Nanobody substitutions against the chaperone Skp

The target is the bacterial molecular chaperone Skp: MRHFLKVTLLAIILSAGSSTFAQTLKFGHIDSNKLLSIMPEKEQAQKQIQAAAAEYDAQIKAMREEYQTLVNSYVEKRETLSEAVRNNKEVEIQDLQNRMQQFDGFAQQELQKKQNELLKPIFDKASAAIKAVGAENGFIYVFDISTGVILFNSNNSVDVMPLVKTKLGIK

The starting nanobody, numbered sequentially along its chain, is: QLQLVESGGGLVQAGGSMRLSCAASGSIRFFGMGWHRQAPGKQRELVAAINGGETKYDDSVKGRFTISRDNTKNTVYLQMNSLKVEDTAVYYCARFFGFLGFVEYWGQGTQVTVSS

This is the structural model for those sequences.
């Protein structure tokens, strides 16, 4: 009876030890910048941004042309003008230059804000699709290789781009 | 479709200077622009960025490289001074979309080779 208990306990210990070495780890990777570049929502966001940028750039061009006209007219006529009229014209030129700088700053801020507002939901959709693919396919991690912080991935790491494209309905 | 075309690369001796240019086929005025480089066997890395009046530089090039832009010519520049052999790479012009680091358009690249 004592010999059977010793043998049984040893067998249990050996069986428990053996089971701890059977784990398999599944890792994936994706280039998130490449994914974003092929999402159809990006194209619509680009069209909106390009249209807004073109409108602001046309306004800047119009103000620059007005400035050039005003300066050229002043330089041409300066020697025939009274001191009071010269001073008034110089103030007018400075005011236009200040308004051009203010509009350029405003347009820069508005376009940056619009780009971020349009890009955020696209990032959220891409992130959600990557997370869903990771969870559904049993990955421990899915690494984003677009940033350059991942120096190496072997053939054992799965490129999940095809799975994420399928999840998003991208051909 | 925006196109970015780099020029000004070539061979230069260590300690020398070089100016890269990037001509865009459309407006850059309201967009962040940058220069990246890729040395042989290395990942592509950001070197310099400009967005509005703000500039940012990789620590390895601070004080030696200057990014600038001419919005009326749709052109971005990289002035590279005190060049080192470690600066040898293909240099790429980029236009960002929204976040700094999300590159919407890449140029084809220009080779910079710094000899000792």
């Amino acid at each position: 009876m004592r010999h059977f208990l010793k043998v049984t306990l040893l067998a249990i210990i050996l069986s428990a030890g053996s089971s701890t070495f059977a784990q398999t780890l599944k890792f994936g990777h994706i280039d998130s910048n490449k994914l974003l570049s092929i999402m159809p929502e990006k194209e619509q966001a680009q069209k909106q941004i390009q249209a807004a940028a073109a409108e602001y750039d046309a306004q800047i061009k119009a103000m620059r042309e007005e400035y050039q006209t005003l300066v050229n007219s002043y330089v041409e006529k300066r020697e025939t003008l009274s001191e009071a009229v010269r001073n008034n014209k110089e103030v007018e030129i400075q005011d236009l230059q200040n308004r051009m700088q203010q509009f350029d700053g405003f347009a820069q801020q508005e376009l940056q804000k619009k780009q971020n507002e349009l890009l955020k939901p696209i990032f959220d959709k891409a992130s959600a699709a990557i997370k869903a693919v990771g969870a559904e396919n049993g990955f421990i991690y899915v690494f984003d290789i677009s940033t350059g912080v991942i120096l190496f991935n072997s053939n054992n790491s799965v490129d999940v781009m095809p799975l994420v494209k399928t999840k998003l309905g991208i051909k | 479709q925006l196109q970015l075309v780099e020029s000004g690369g070539g061979l230069v001796q260590a300690g020398g200077s070089m100016r890269l240019s990037c001509a865009a086929s459309g407006s850059i005025r309201f967009f962040g622009m940058g220069w990246h480089r890729q040395a042989p066997g290395k990942q592509r890395e950001l070197v310099a960025a400009i967005n509005g009046g703000e500039t940012k530089y990789d620590d390895s090039v601070k004080g030696r490289f200057t990014i600038s832009r001419d919005n009326t010519k749709n052109t971005v520049y990289l002035q590279m001074n005190s060049l080192k052999v470690e600066d040898t790479a293909v240099y790429y012009c980029a236009r960002f979309f929204g976040f700094l680091g999300f590159v919407e358009y890449w140029g084809q690249g220009t080779q910079v080779t710094v000899s000792s």

Nothing here is measured; every structure and outcome is a computed prediction.

1. Q: Binder F99, in CDR3, rests on target L119. What does F99->M do?
A: Predicted affinity is essentially unchanged, so the starting design remains the current lead. M99 contacts target N116 and forms a backbone hydrogen bond with it, perhaps offsetting the lost packing on L119.

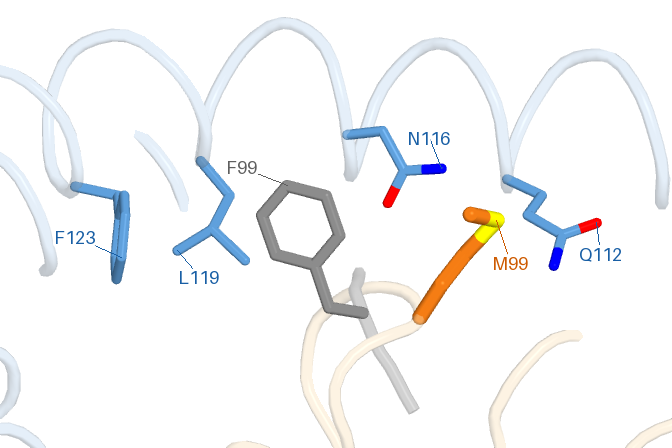
F99->M is shown with the old side chain gray, the new one orange, and target Q112, N116, L119 and F123 blue. The close-ups each come from a single predicted structure, whose polar contacts are dashed; only those that persist from model to model count as bonds in the text.

2. Q: Binder S27 grazes target D57, F31 lies against target I49, A53 and Q115, and E104 hydrogen-bonds to target Q46. How does S27->P + F31->T + E104->G fare?
A: It underperforms badly in silico. No reliable pose emerges; losing the aromatic ring or the hydrogen bond could contribute.

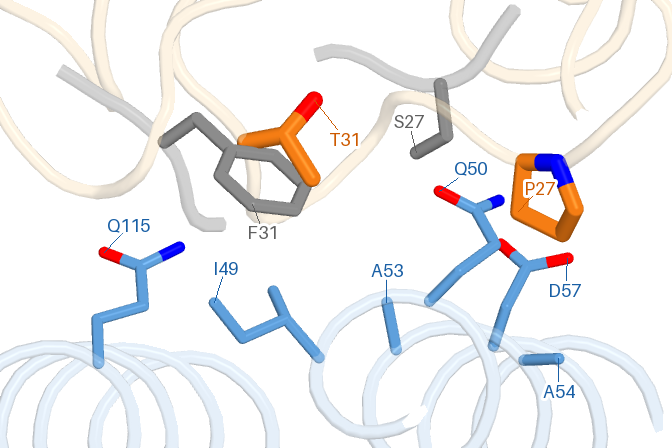
F31->T and S27->P appear with target I49, A53, D57 and Q115.

3. Q: What happens with F99->W at the binder position facing target L119?
A: The predicted effect is negative. The mutant cannot be placed confidently, but since methionine is tolerated, tryptophan may simply be too bulky.

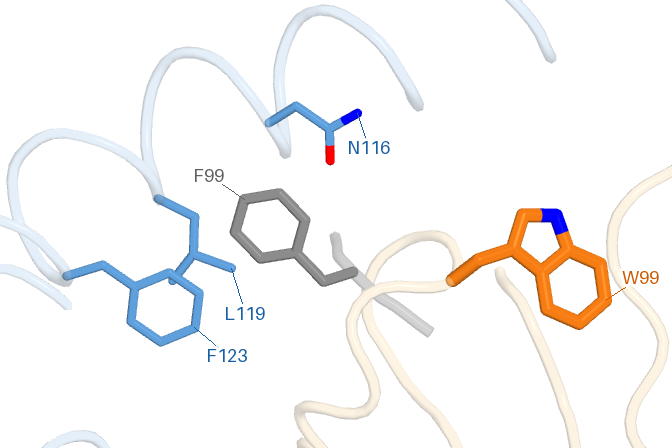
F99->W is overlaid on the earlier pose, beside target N116, L119 and F123.

4. Q: Binder F30 nestles among target A53, Y56, D57, A107 and L111. In CDR2, N51 hydrogen-bonds to target Q108 and Q112, and G52 brushes Q108. What follows from F30->L + N51->R + G52->S?
A: Predicted affinity increases, making this the current lead. L30 keeps most of the packing, R51 leans on target Q112, and S52 gains a backbone hydrogen bond to Q108. Binder F31 also reaches target L111. The fit may be closer, though no substitution can be credited alone.

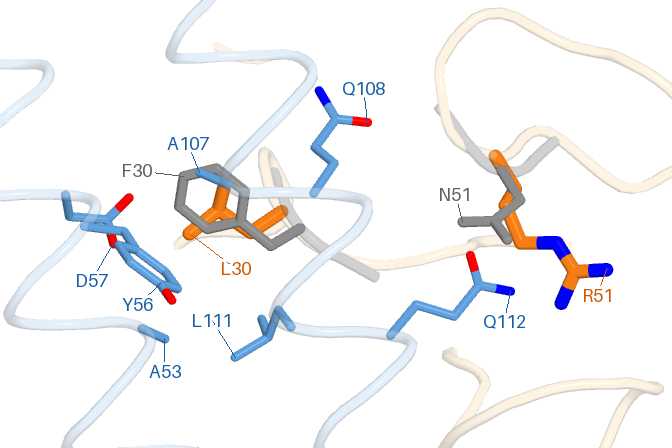
F30->L and N51->R appear with target Y56, Q108, L111 and Q112.

5. Q: Binder L30 sits by target Y56 and L111, F97 contacts target A45, Q46, I49 and Q115, and E104 bonds to Q46. What about L30->F + F97->L + E104->D?
A: The combination is computed to be favorable and is carried forward. The restored F30 adds target D57 and I60, L97 meets the hydrophobic target residues I49 and L119, and binder D104 adds a backbone hydrogen bond to Q46. Any of these could underlie the gain.

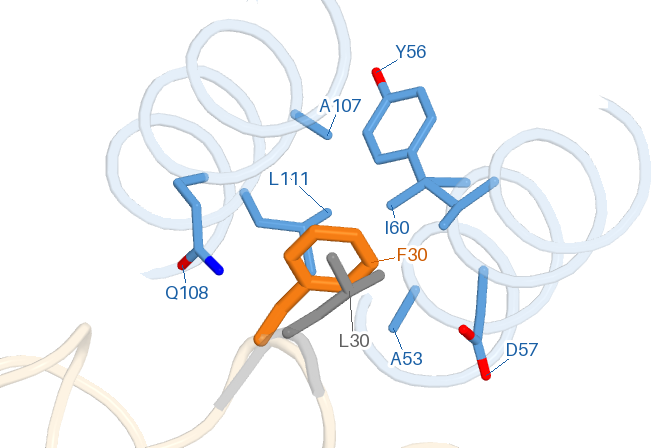
L30->F is shown among target Y56, D57, I60 and L111.

6. Q: Binder G32, in CDR1, has no stable target contact. Does G32->R matter?
A: The mutant outperforms the current lead in silico and replaces it. R32 has no consistent partner either, so the contacts leave the gain unexplained.

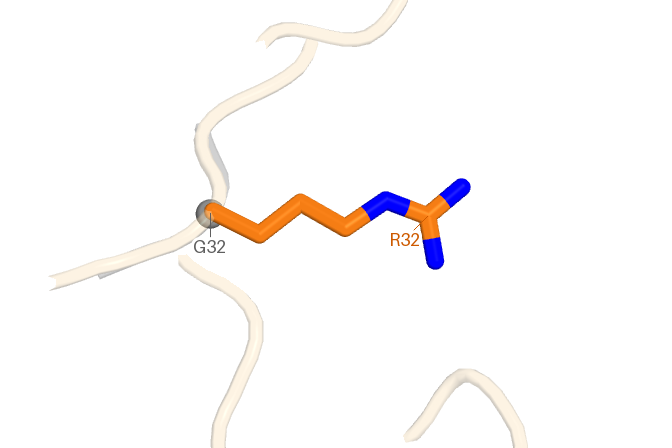
G32->R is shown, with no target residue near enough to draw.

7. Q: Binder G26 skims target Q50, L97 packs against target I49, Q115 and L119, and F99 now touches target N116. What does G26->N + L97->D + F99->S do?
A: Predicted affinity decreases sharply. N26 stays peripheral and S99 hydrogen-bonds to N116, while D97 hardly reaches Q115 and L119. A charge facing a hydrophobic patch is a plausible cause.

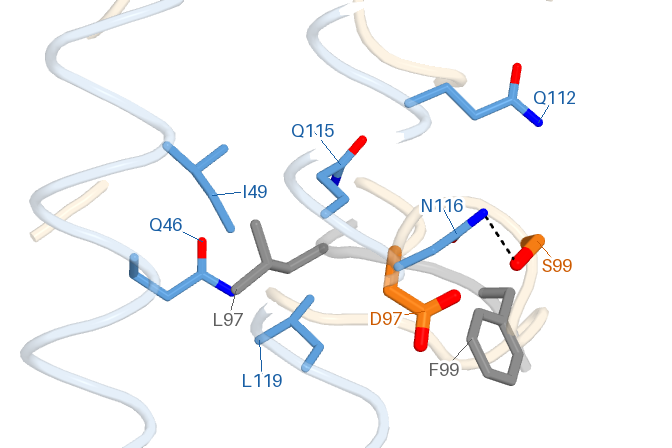
L97->D and F99->S appear with target I49, Q115, N116 and L119.

8. Q: Binder Y105 lies against target Q46 and hydrogen-bonds to it. How does Y105->H compare?
A: The predicted effect is neutral, and Y105 stays. H105 only brushes Q46, suggesting that this tyrosine's contact contributes little.

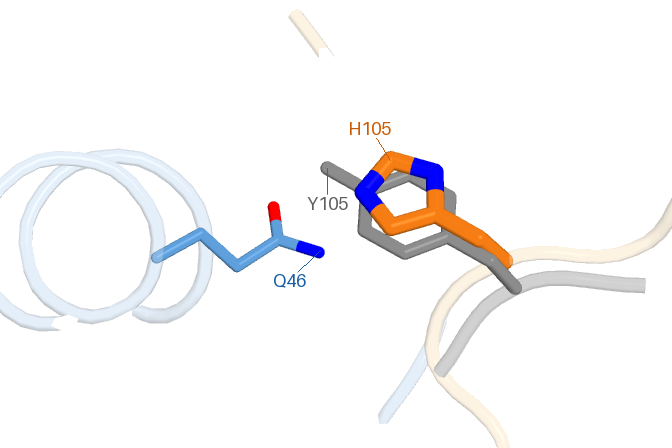
Y105->H is shown beside target Q46.

9. Q: Binder L100, in CDR3, lacks a steady partner on the target. What comes of L100->P?
A: The predicted effect is positive, and this becomes the current lead. P100 makes no lasting contact, but binder F99 gains target Q112 and Q115, and F102 gains target F123. Proline may hold the loop in a shape that presents both rings.

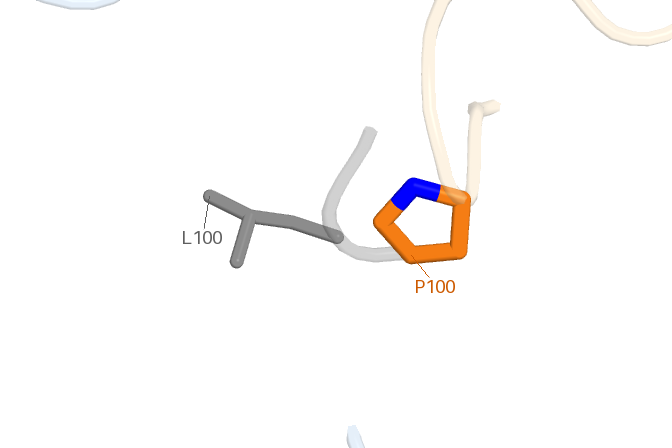
L100->P is shown, with no target residue within drawing range.

10. Q: Binder S27 hydrogen-bonds to target Q50 and D57, S52 now grazes target Q108, and F102 covers target N33, L36, S37, K42 and F123. How does S27->H + S52->L + F102->W fare?
A: It is computed to be unfavorable. H27 keeps the D57 bond but loses Q50, L52 contacts Q108, and W102 trades N33, S37 and F123 for target L119 and I122. The larger residues may unsettle CDR1, where R29 and F30 both lose packing.

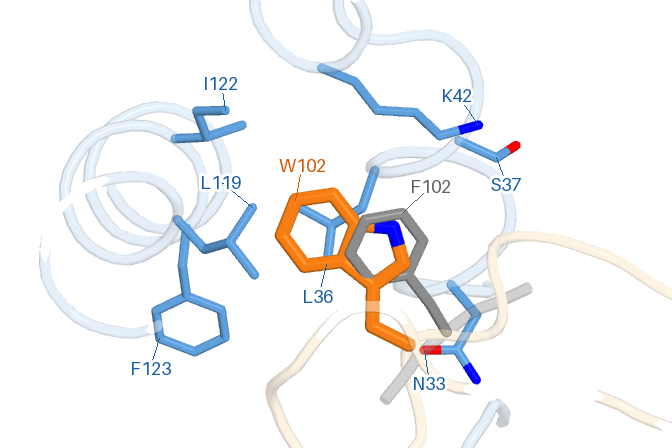
F102->W appears with target L36, K42, L119, I122 and F123.

11. Q: Binder G26 skims target Q50, R95 hydrogen-bonds to it, and F102 spans the patch around target L36 and F123. What follows from G26->H + R95->T + F102->S?
A: Predicted affinity decreases. H26 remains marginal, and neither T95 nor S102 holds a target contact, probably because both are too short.

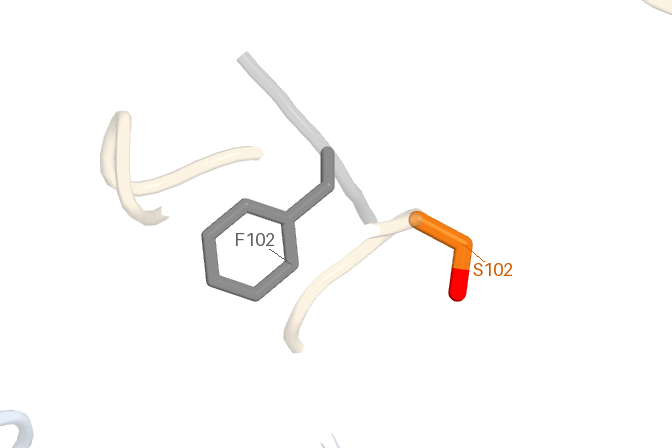
F102->S is shown with the old binder overlaid on the new pose.

12. Q: Binder D104 sits against target Q46 and hydrogen-bonds to it. What does D104->W do?
A: The predicted effect is strongly negative. W104 leaves Q46 and merely grazes target N33 and K42, while binder S27, F30 and L97 each lose a contact. This position seems to suit a smaller polar side chain that can accept a hydrogen bond from glutamine.

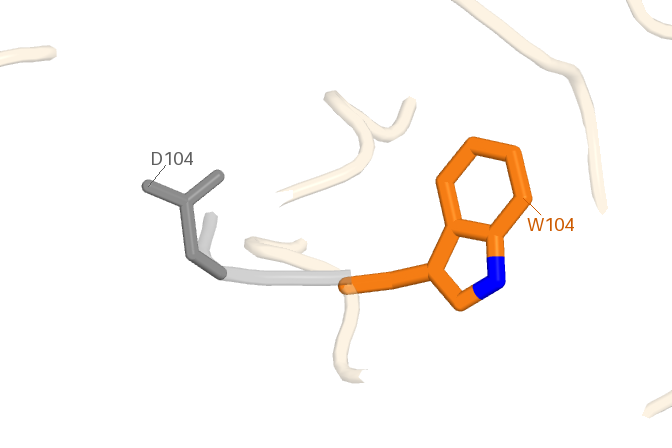
D104->W is shown with the old binder superimposed on the new pose.

13. Q: Binder S27 bonds to target Q50 and D57, R29 forms a salt bridge with D57 and lies along target I60, and F99 contacts target Q112 and Q115. What about S27->R + R29->L + F99->I?
A: This mutant underperforms in silico by a wide margin. R27 takes over the salt bridge, L29 touches only D57, and I99 scarcely meets target L119 and F123. The relocated charge apparently cannot make up for the lost packing and hydrogen bonds.

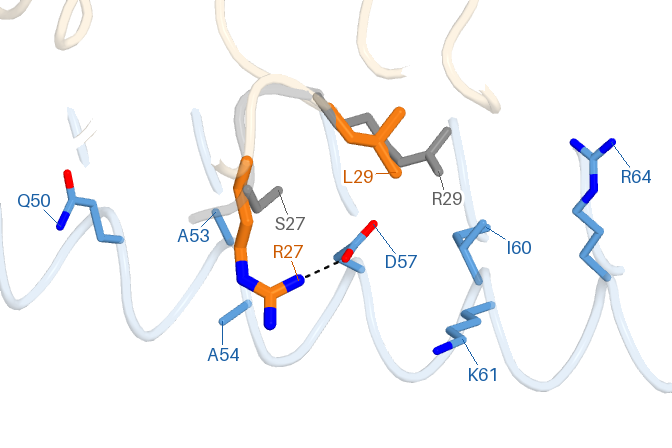
S27->R and R29->L appear with target Q50, A54, D57 and I60.

14. Q: Binder S27 and R29 both engage target D57, while F31 rests on target I49 and A53. What comes of S27->N + R29->E + F31->L?
A: The set is computed to be highly unfavorable. With no dependable pose, the cause is uncertain, though repulsion between binder E29 and target D57 is a candidate.

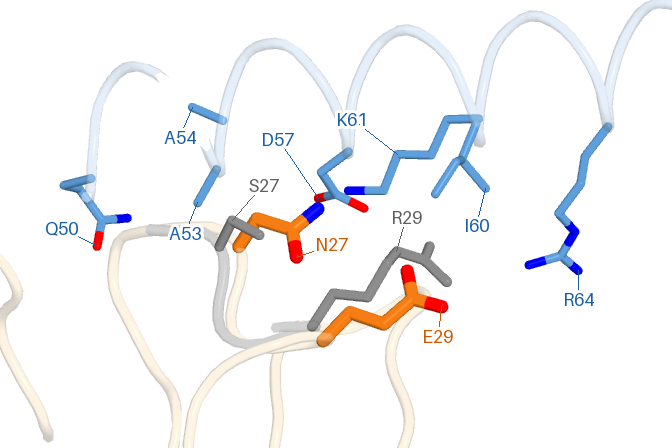
R29->E and S27->N are overlaid on the earlier pose, near target Q50, D57 and R64.

15. Q: Binder S27 and R29 hold target D57, and G101 lightly touches target N33. How does S27->K + R29->K + G101->N compare?
A: It underperforms the current lead in silico. K27 only brushes D57, K29 pairs instead with the target's D104, and N101 still just grazes N33. Positive charge alone seems insufficient to preserve the network around D57.

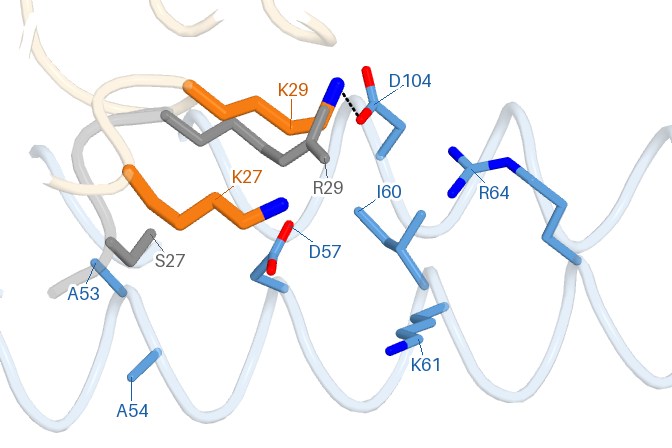
R29->K and S27->K appear with target D57, I60, R64 and D104.

16. Q: Binder S27 bonds to target Q50 and D57, R95 also bonds to Q50, and F102 covers the patch around target L36. What does S27->Y + R95->N + F102->V do?
A: Predicted affinity decreases steeply. Y27 lies on target A54 and D57 without hydrogen bonds, N95 loses contact, and V102 retains only target N33 and L36. These losses probably add up.

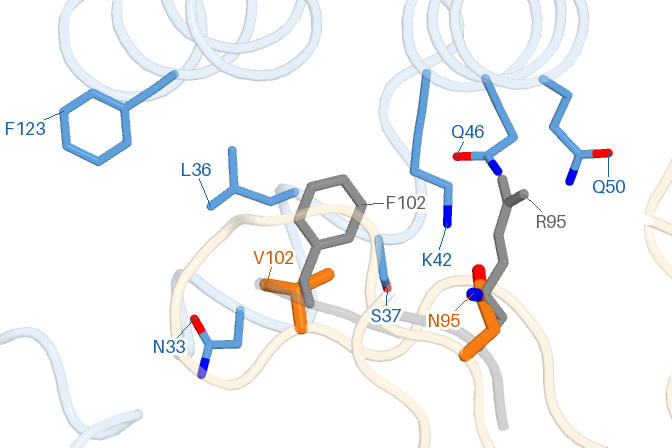
F102->V and R95->N appear with target N33, L36, Q50 and F123.

The best design overall is mutant 9, which far outperforms the start in silico and has a confidently modelled interface. It carries G32->R + N51->R + G52->S + F97->L + L100->P + E104->D: QLQLVESGGGLVQAGGSMRLSCAASGSIRFFRMGWHRQAPGKQRELVAAIRSGETKYDDSVKGRFTISRDNTKNTVYLQMNSLKVEDTAVYYCARFLGFPGFVDYWGQGTQVTVSS

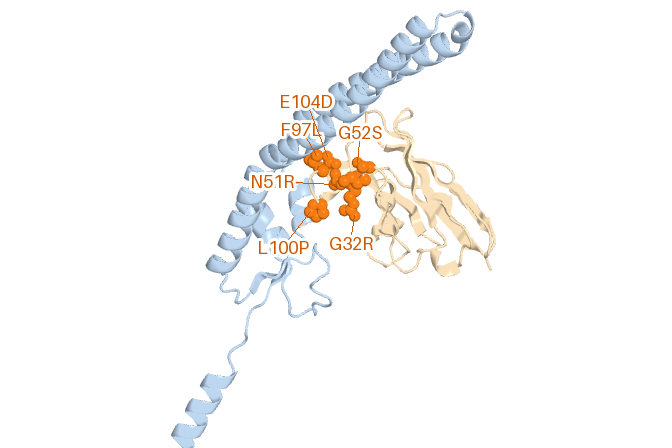
The final complex shows the target in pale blue, the binder in pale orange, and side chains that differ from the start as orange spheres.

In CDR1, the predictions favor a small hydrogen-bonding S27 and the arginine R29 facing target D57. They also favor hydrophobic residues at 30 and 31, both phenylalanine in the best design, against the helical surface formed by target I49, A53, Y56, I60 and L111.

In CDR3, they favor R95 bonding to target Q50, hydrophobic L97 on target I49 and L119, F99 on target Q112 and Q115, F102 on target L36 and F123, and a small acidic D104 at target Q46. Binder R32 and P100 each raise predicted affinity without steady target contact.

The predictions argue against tryptophan at binder 99 or 104. Less certainly, because these were tested only in combinations, they disfavor larger residues at 27, a negative charge at 97, and replacing R29, F31, R95 or F102.